Editing a helical minibinder against a nucleotidyl transferase domain

The starting design was a 92-residue minibinder that rested its first and fourth helices on a polymerase nucleotidyl transferase domain-containing protein from unclassified Candidatus Sumerlaeota. All structures and binding outcomes here were predicted by a model, and none was measured in an experiment.

Target sequence: MTVRNRNIDISDEKIEAFCRKWKIRELSLFGSVLREDFGPESDVDFLVVFAPEANWSLLDVIGAEQELSALLGRPVDLVEKQVVKNSANWIRRRHILNTARTVYDG

Starting binder sequence: SKLKKLVDKIIELIENLFEYFKKRNREIAEVLKELKKKLRKVAENEGEDPIDIFEEIKKKANVKDKRARRKAIKILDRFELDFIKLLKKLEQ

The predicted pose of the binder on its target:
């Protein structure tokens, strides 16, 4: 089950295949893609939770980011939820975690 | 020292990202170079709090492109988290 956003258009099957390949447990939209100020130069921001056995390096996450960007046809920013949870910026942390909209839950 | 071994491991990861970015995004490559330089100094001065390095670099990073700046901060935040996790393992 996923929720398609009016600002992006991608099949649920492609999202599911991507998430299974990268061992993603949860993928959520956040940021401008959820708002009316989303424009052609905006990144599509995703909040991601990988399975603990994935143990991806930063280069791996960049690779996943590039693959998802190719699937969507626009720049993508994959941000790990654990990194957000440990951020000192409590205002940004709270906003992202409270407004994120899940599109895949594995 | 145990701190030096931890820093060397993180420096290896930083070098991998530097090689990736040096032809793709010069501003991010420079942030990674500065992070490596500061981490080496921390390893030579045992007892310093290396977490302050990440905030110092975020404050001083001269990254003009908005997208590059967001990515540099994300990378620094991930390295900071990885470093904290490894420090916690040393306490066990």
């Amino acid at each position: 089950m996923t929720v398609r956003n009016r600002n992006i258009d991608i099949s649920d099957e492609k999202i599911e295949a991507f998430c299974r390949k990268w061992k993603i447990r949860e993928l959520s939209l956040f940021g401008s893609v959820l708002r009316e100020d989303f424009g052609p130069e905006s990144d599509v921001d995703f909040l991601v939770v990988f399975a603990p056995e994935a143990n991806w390096s930063l280069l791996d996450v960049i690779g996943a980011e590039q693959e998802l960007s190719a699937l969507l046809g626009r720049p993508v920013d994959l941000v790990e939820k654990q990194v957000v949870k440990n951020s000192a910026n409590w205002i940004r942390r709270r906003h992202i975690l409270n407004t994120a909209r899940t599109v895949y839950d594995g | 020292s145990k701190l030096k071994k931890l820093v060397d491991k993180i420096i290896e990861l930083i070098e991998n990202l530097f090689e990736y970015f040096k032809k793709r995004n010069r501003e991010i490559a420079e942030v990674l170079k500065e992070l490596k330089k500061k981490l080496r100094k921390v390893a030579e001065n045992e007892g310093e709090d290396p977490i302050d390095i990440f905030e110092e670099i975020k404050k001083k990073a001269n990254v003009k492109d908005k997208r590059a700046r967001r990515k540099a901060i994300k990378i620094l935040d991930r390295f900071e988290l990885d470093f904290i996790k490894l420090l916690k393992k040393l306490e066990q």

On helix 1, the binder's Leu17, Tyr20 and Phe21 covered a hydrophobic patch formed by Leu58, Leu59 and Ile62 of a target helix. On helix 4, the binder's Arg67, Arg70, Lys71 and Lys74 faced the target's acidic Asp43, Asp45, Glu65 and Asp77. Further along, binder Arg78 reached target Trp56, Leu58, Glu80 and Val83, and binder Phe79 also met Leu58. Binder Leu81 and Lys85 lay against the target helix bearing Gln82.

1. The first mutant combined Leu81Tyr and Ile84Arg on helix 4. Leu81 had rested on target Gln82, Val83 and Asn86, while Ile84 had no lasting contact. The result was a large predicted gain, and this became the best design so far. Tyr81 met the same residues and Arg84 stayed free of the target, while binder Arg78 let go of Val83 and binder Lys85 of Gln82. A ring with a polar tip may suit this partly polar patch, but neither edit was tested alone.

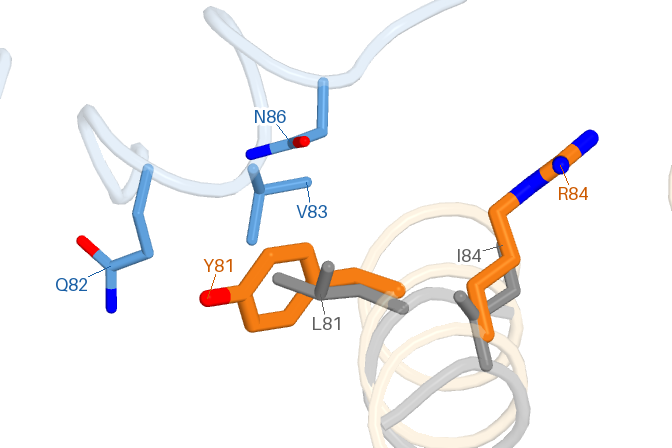
Leu81Tyr and Ile84Arg near target Gln82, Val83 and Asn86, with old side chains in gray, new ones in orange and target residues in blue. Only one of the repeated predictions is pictured each time, with dashes for its possible hydrogen bonds; the text goes by what most predictions agree on, which may be fewer bonds.

2. Arg78Tyr was paired with Tyr81Ile. Arg78 had formed a salt bridge with target Glu80, hydrogen-bonded to the Trp56 backbone and leaned on Leu58; Tyr81 had covered target Gln82, Val83 and Asn86. This mutant scored far below the best design so far. It could not be placed reliably on the target, so its contacts were unknown, though tyrosine lacks the charge needed to pair with Glu80.

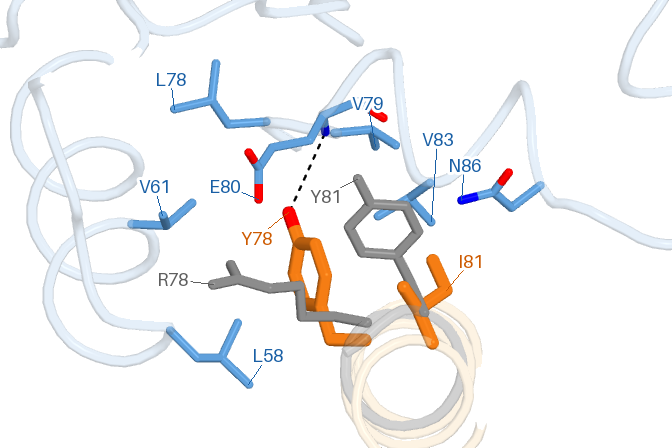
Arg78Tyr and Tyr81Ile with target Leu58, Glu80, Val83 and Asn86.

3. Leu17Trp and Arg78Ile altered both contacting helices. Leu17 had touched target Leu58 and Leu59, and Arg78 had engaged target Trp56, Leu58 and Glu80. Predicted affinity was far lower, and no dependable arrangement of the complex emerged. Crowding by tryptophan, removal of arginine's polar bonds, or both could have been responsible.

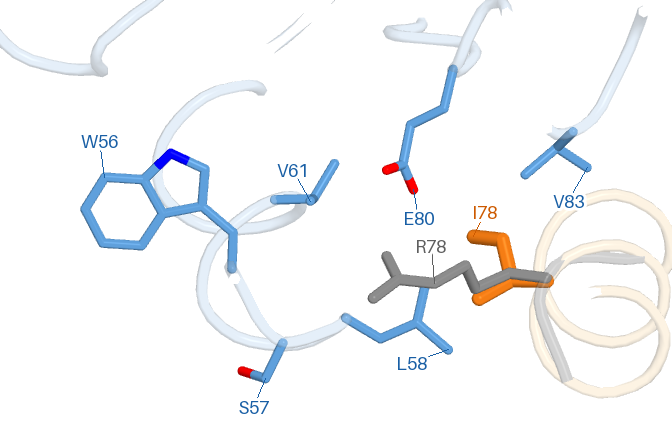
Arg78Ile laid onto the earlier design's pose, beside target Trp56, Leu58 and Glu80.

4. Next came Arg67Met with Lys74Asn. Arg67 had contacted target Asp43, Pro75 and the Glu41 backbone. Lys74 had bridged to target Glu65 and Asp77, bonded to the Leu78 backbone and lain against Val79. The pair was expected to hurt. Met67 merely rested on Asp43, Asn74 hydrogen-bonded to target Arg92, and binder Lys71 picked up Asp77. These contacts probably did not repay the lost charge pairing and packing.

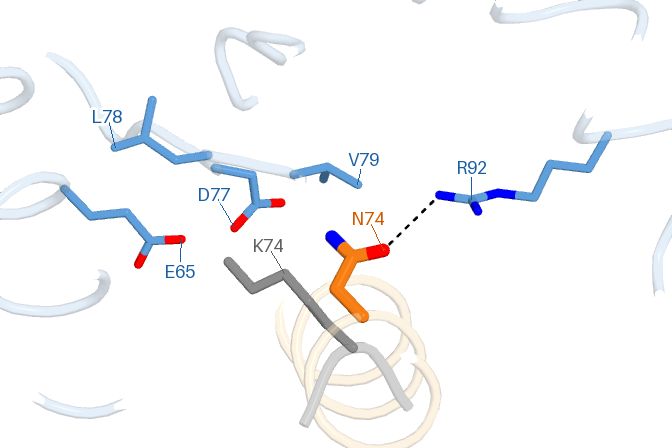
Lys74Asn among target Glu65, Asp77, Val79 and Arg92.

5. Arg70Met and Lys74Asp changed the same face of helix 4. Arg70 had formed salt bridges with target Asp43, Asp45 and Asp77, and Lys74 with target Glu65 and Asp77. A large predicted loss followed. Met70 only grazed target Arg92, while Asp74 paired with that arginine and touched target Val79. Binder Lys71 gained target Asp77, but binder Tyr20 and Arg67 lost target Leu59 and Glu41, respectively. Removing positive charge and adding an acid likely suited this acidic surface poorly.

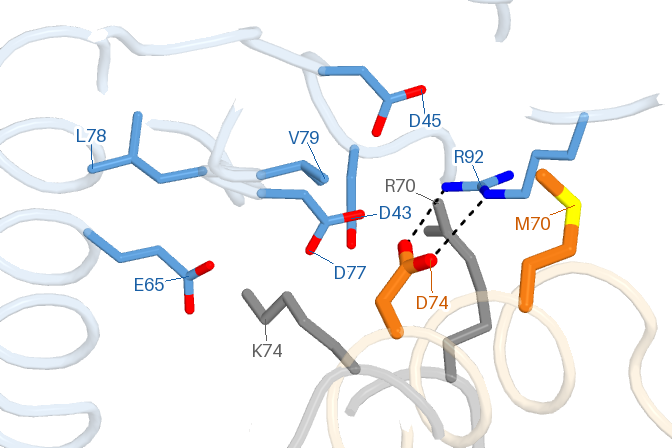
Arg70Met and Lys74Asp with target Asp43, Asp45, Asp77 and Arg92.

6. Tyr20Val was a single edit on helix 1, where tyrosine had covered target Leu59 and Ile62 and hydrogen-bonded to Gln66. The mutant scored below the best design so far. Val20 only brushed Leu59, which suggested that it was too short to span the patch.

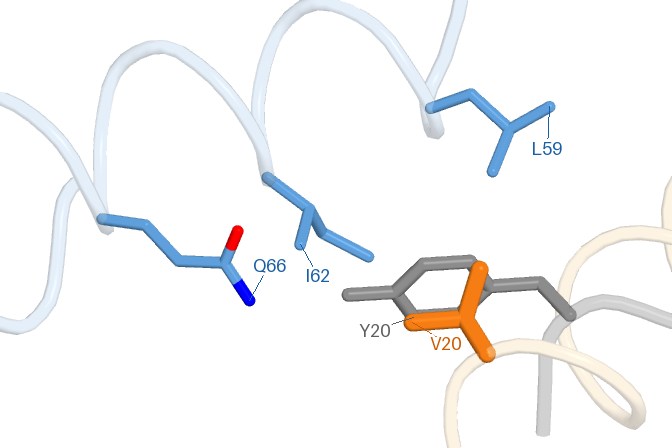
Tyr20Val opposite target Leu59, Ile62 and Gln66.

7. Arg67Asn and Tyr81Glu lay far apart along helix 4. Arg67 had met Glu41, Asp43 and Pro75 of the target, and Tyr81 had met its Gln82, Val83 and Asn86. Predicted affinity was much lower. The binder's position was too uncertain for contacts to explain this, although the shift toward negative charge and the loss of the ring were both plausible causes.

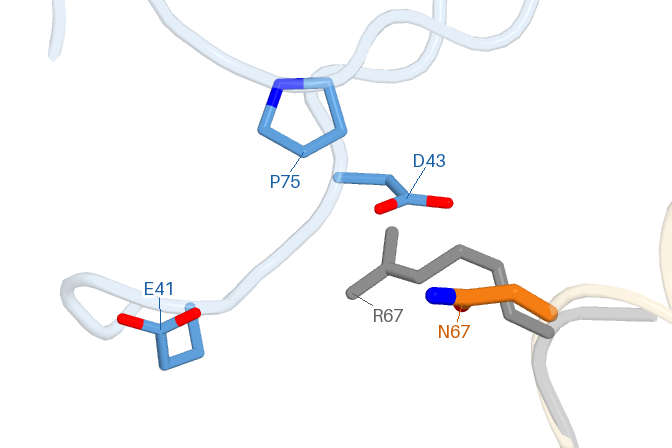
Arg67Asn superimposed on the earlier design's pose, near target Glu41, Asp43 and Pro75.

8. Leu17Gln was tried with Arg78Lys. Leu17 had sat on target Leu58 and Leu59, while Arg78 had linked the target's Trp56 backbone and Glu80. The edits were expected to hurt badly, and the model settled on no trustworthy placement. Lysine keeps the charge but lacks arginine's flat hydrogen-bonding group, and glutamine is polar for a hydrophobic patch, so either might have contributed.

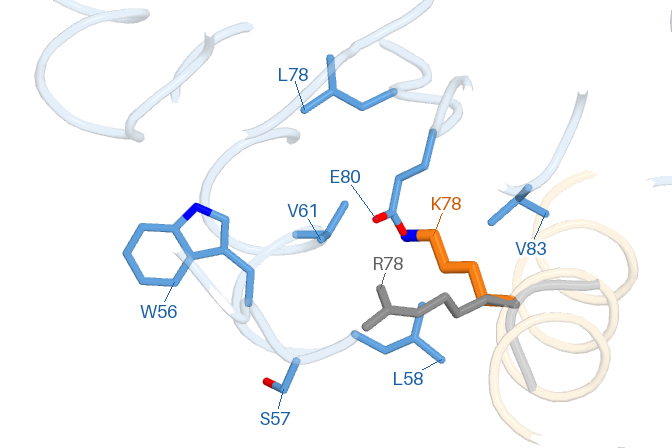
Arg78Lys set onto the earlier design's pose, with target Trp56, Leu58 and Glu80.

9. Arg70Lys came with Lys74Leu. Arg70 had paired with target Asp43, Asp45 and Asp77; Lys74 had engaged target Glu65, Asp77, Leu78 and Val79. This mutant scored above the best design so far and replaced it. Lys70 kept the salt bridges, and Leu74 lay against Asp77 and Val79. Binder Lys71 added a bridge to Asp77, while binder Arg67 left target Pro75. Position 74 apparently could do without charge if it offered nonpolar packing, though the credit could not be divided between the edits.

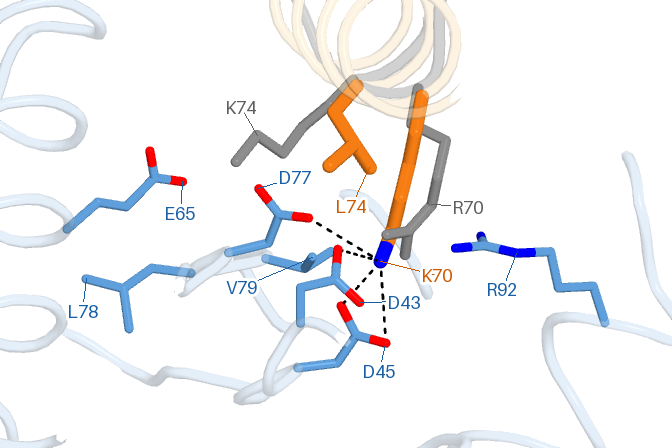
Arg70Lys and Lys74Leu beside target Asp43, Asp45, Asp77 and Val79.

10. Leu17Val shortened a helix 1 side chain that had touched target Leu58 and Leu59. Predicted affinity was higher, and the edit was carried forward. Val17 touched the same residues, so the contacts did not explain the gain. A compact hydrophobic group may simply have fitted more comfortably.

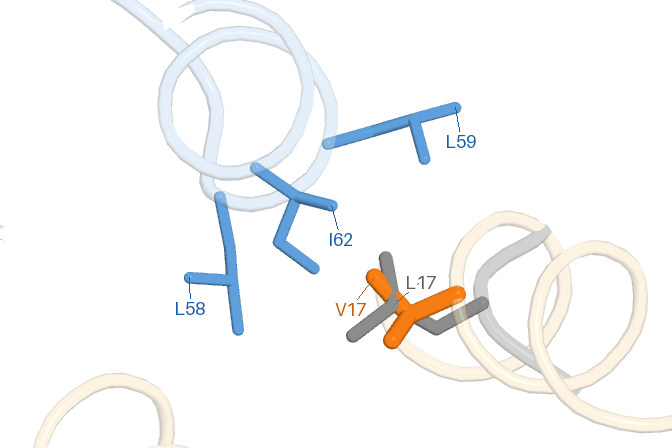
Leu17Val facing target Leu58, Leu59 and Ile62.

11. Lys58Ala on helix 3 was combined with Asp77Glu on helix 4. The binder's Lys58 had no stable contact, and its Asp77 had only skimmed target Val83. Predicted affinity was essentially unchanged, and neither edit was kept. Glu77 rested on Val83, hydrogen-bonded to target Ser87 and formed a salt bridge with target Arg92. Such polar contacts at the rim may only just repay the cost of displacing water.

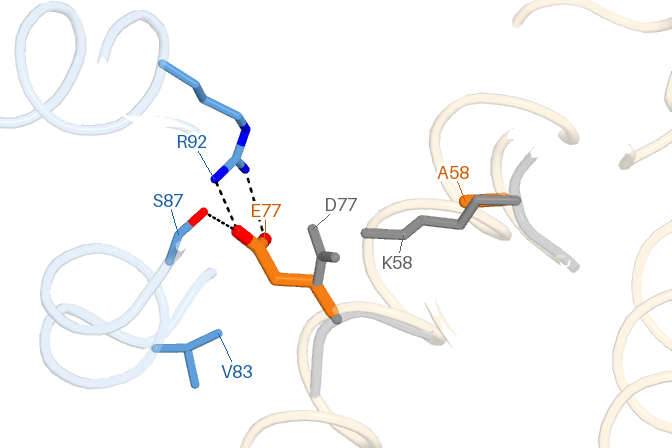
Binder edits Lys58Ala and Asp77Glu, with target Val83, Ser87 and Arg92.

12. Val7Ile on helix 1 and Val42Ala on helix 2 changed residues with no persistent target contact. The mutant scored about level with the best design so far and was set aside. The new side chains also stayed clear of the target, which probably explained the lack of effect.

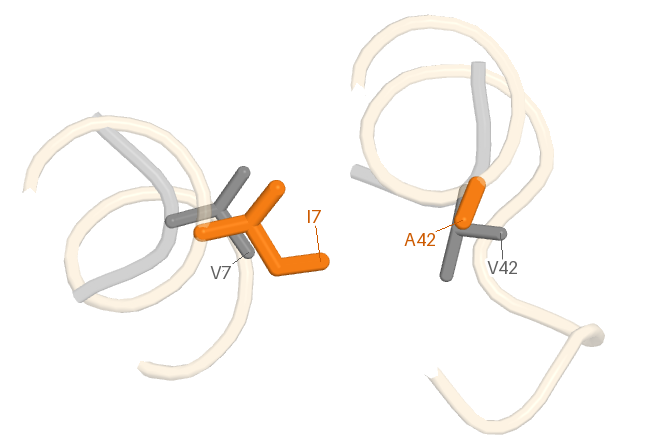
Val7Ile and Val42Ala, with no target residue near enough to be drawn.

13. Val17Tyr and Lys70Tyr put rings where valine had met target Leu58 and Leu59 and lysine had bridged to target Asp43, Asp45 and Asp77. The predicted loss was large. Tyr17 retained the leucines and hydrogen-bonded to the Leu58 backbone, while Tyr70 lay on Asp45 and Asp77 and hydrogen-bonded to Asp45. A neutral hydroxyl was probably a poor substitute for charge among the aspartates, and bulk at position 17 may have added to the cost.

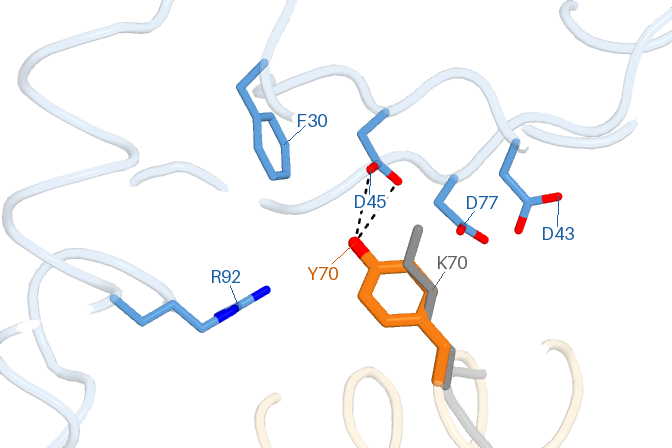
Lys70Tyr among target Phe30, Asp43, Asp45 and Asp77.

14. Asp77Glu was then made alone, at the binder residue that had lightly touched target Val83. It was expected neither to help nor to hurt, and was not retained. Glu77 again paired with target Arg92, while binder Val17 slipped off target Leu59. As in mutant 11, the extra salt bridge brought no net predicted benefit.

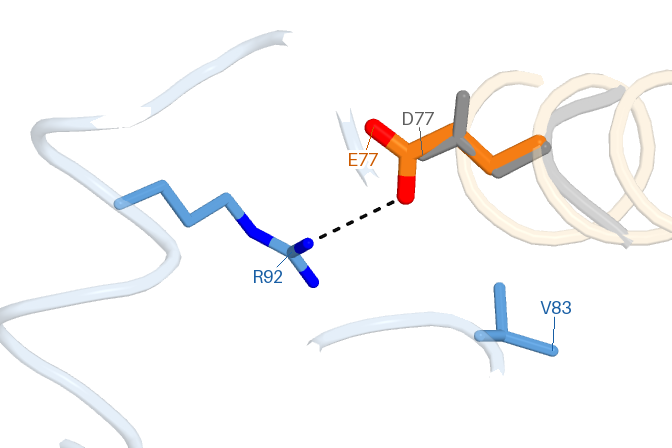
Binder edit Asp77Glu next to target Val83 and Arg92.

15. Ile75Asn and Asp77Thr were both on helix 4, where Ile75 had leaned on target Leu58 and binder Asp77 had grazed target Val83. Predicted affinity stayed about the same, so the best design so far stood. Asn75 still met Leu58, and Thr77 made only faint contact with target Val83, Ser87, Asn89 and Trp90. Both positions seemed fairly tolerant.

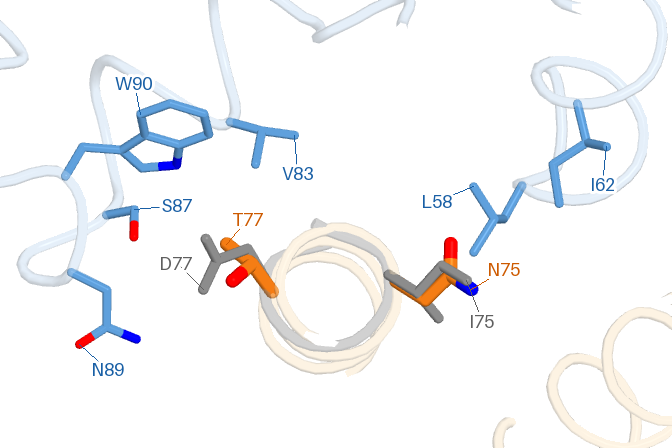
Ile75Asn and Asp77Thr with target Leu58, Val83, Ser87 and Trp90.

16. Lys70Arg was joined by Arg78Tyr. Lys70 had paired with the target's aspartate cluster, and Arg78 had held target Trp56, Leu58 and Glu80. The mutant scored below the best design so far. Arg70 preserved the salt bridges, whereas Tyr78 kept only Leu58. Losing Glu80 and the Trp56 backbone bond was the likelier cause, although restoring arginine at position 70 may also have mattered.

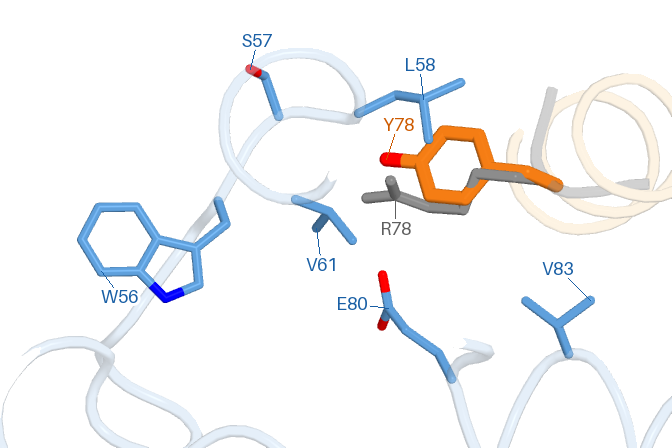
Arg78Tyr beside target Trp56, Leu58 and Glu80.

17. Tyr20Phe removed the hydroxyl from a ring that lay on target Leu59 and Ile62 and by then no longer hydrogen-bonded to Gln66. There was no clear predicted gain or loss, and tyrosine stayed. Phe20 covered Leu59, Ile62 and Gln66. Taken with Tyr20Val, this suggested that the ring mattered more than its hydroxyl.

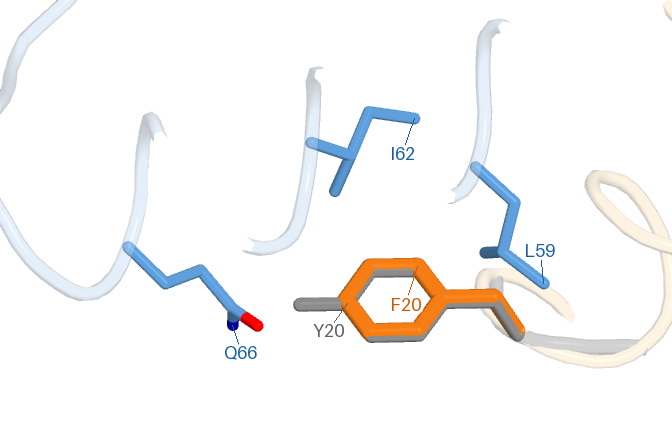
Tyr20Phe against target Leu59, Ile62 and Gln66.

The best design overall was mutant 10, which carried Leu17Val, Arg70Lys, Lys74Leu, Leu81Tyr and Ile84Arg. Its predicted affinity was far higher than that of the starting design, and its interface was modelled with confidence.

Final binder sequence: SKLKKLVDKIIELIENVFEYFKKRNREIAEVLKELKKKLRKVAENEGEDPIDIFEEIKKKANVKDKRARKKAILILDRFEYDFRKLLKKLEQ

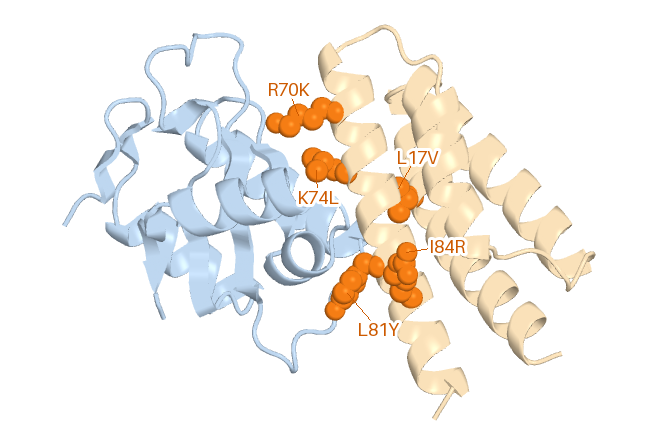
The whole final complex, with the target in pale blue, the binder in pale orange and side chains that differ from the start as orange spheres.

Against the target's Leu58, Leu59 and Ile62, the predictions favored a compact hydrophobic residue at binder position 17 and an aromatic ring at 20, with binder Phe21, Ile75 and Phe79 completing the cover. The preferences at 17 and 20 rested on single edits and were the most direct evidence.

The lessons from helix 4 came mostly from paired edits and were less certain. The predictions favored positive side chains at binder positions 67 and 70, alongside the unedited Lys71, facing the target's acidic surface. They also favored leucine at 74 over target Val79, in company with lysine at 70, and arginine at 78 to reach target Glu80 and the Trp56 backbone. Tyrosine at 81, introduced with arginine at 84, was the preferred partner for target Gln82, Val83 and Asn86.

The changes to avoid, according to these predictions, were shrinking position 20 to valine and, as far as paired edits could show, placing bulky or polar residues at 17, neutral ones at 67 or 70, or asparagine or aspartate at 74, or replacing binder Arg78 or Tyr81. Added polar contacts from binder position 77 and edits away from the interface at 7, 42 and 58 left predicted affinity about where it was.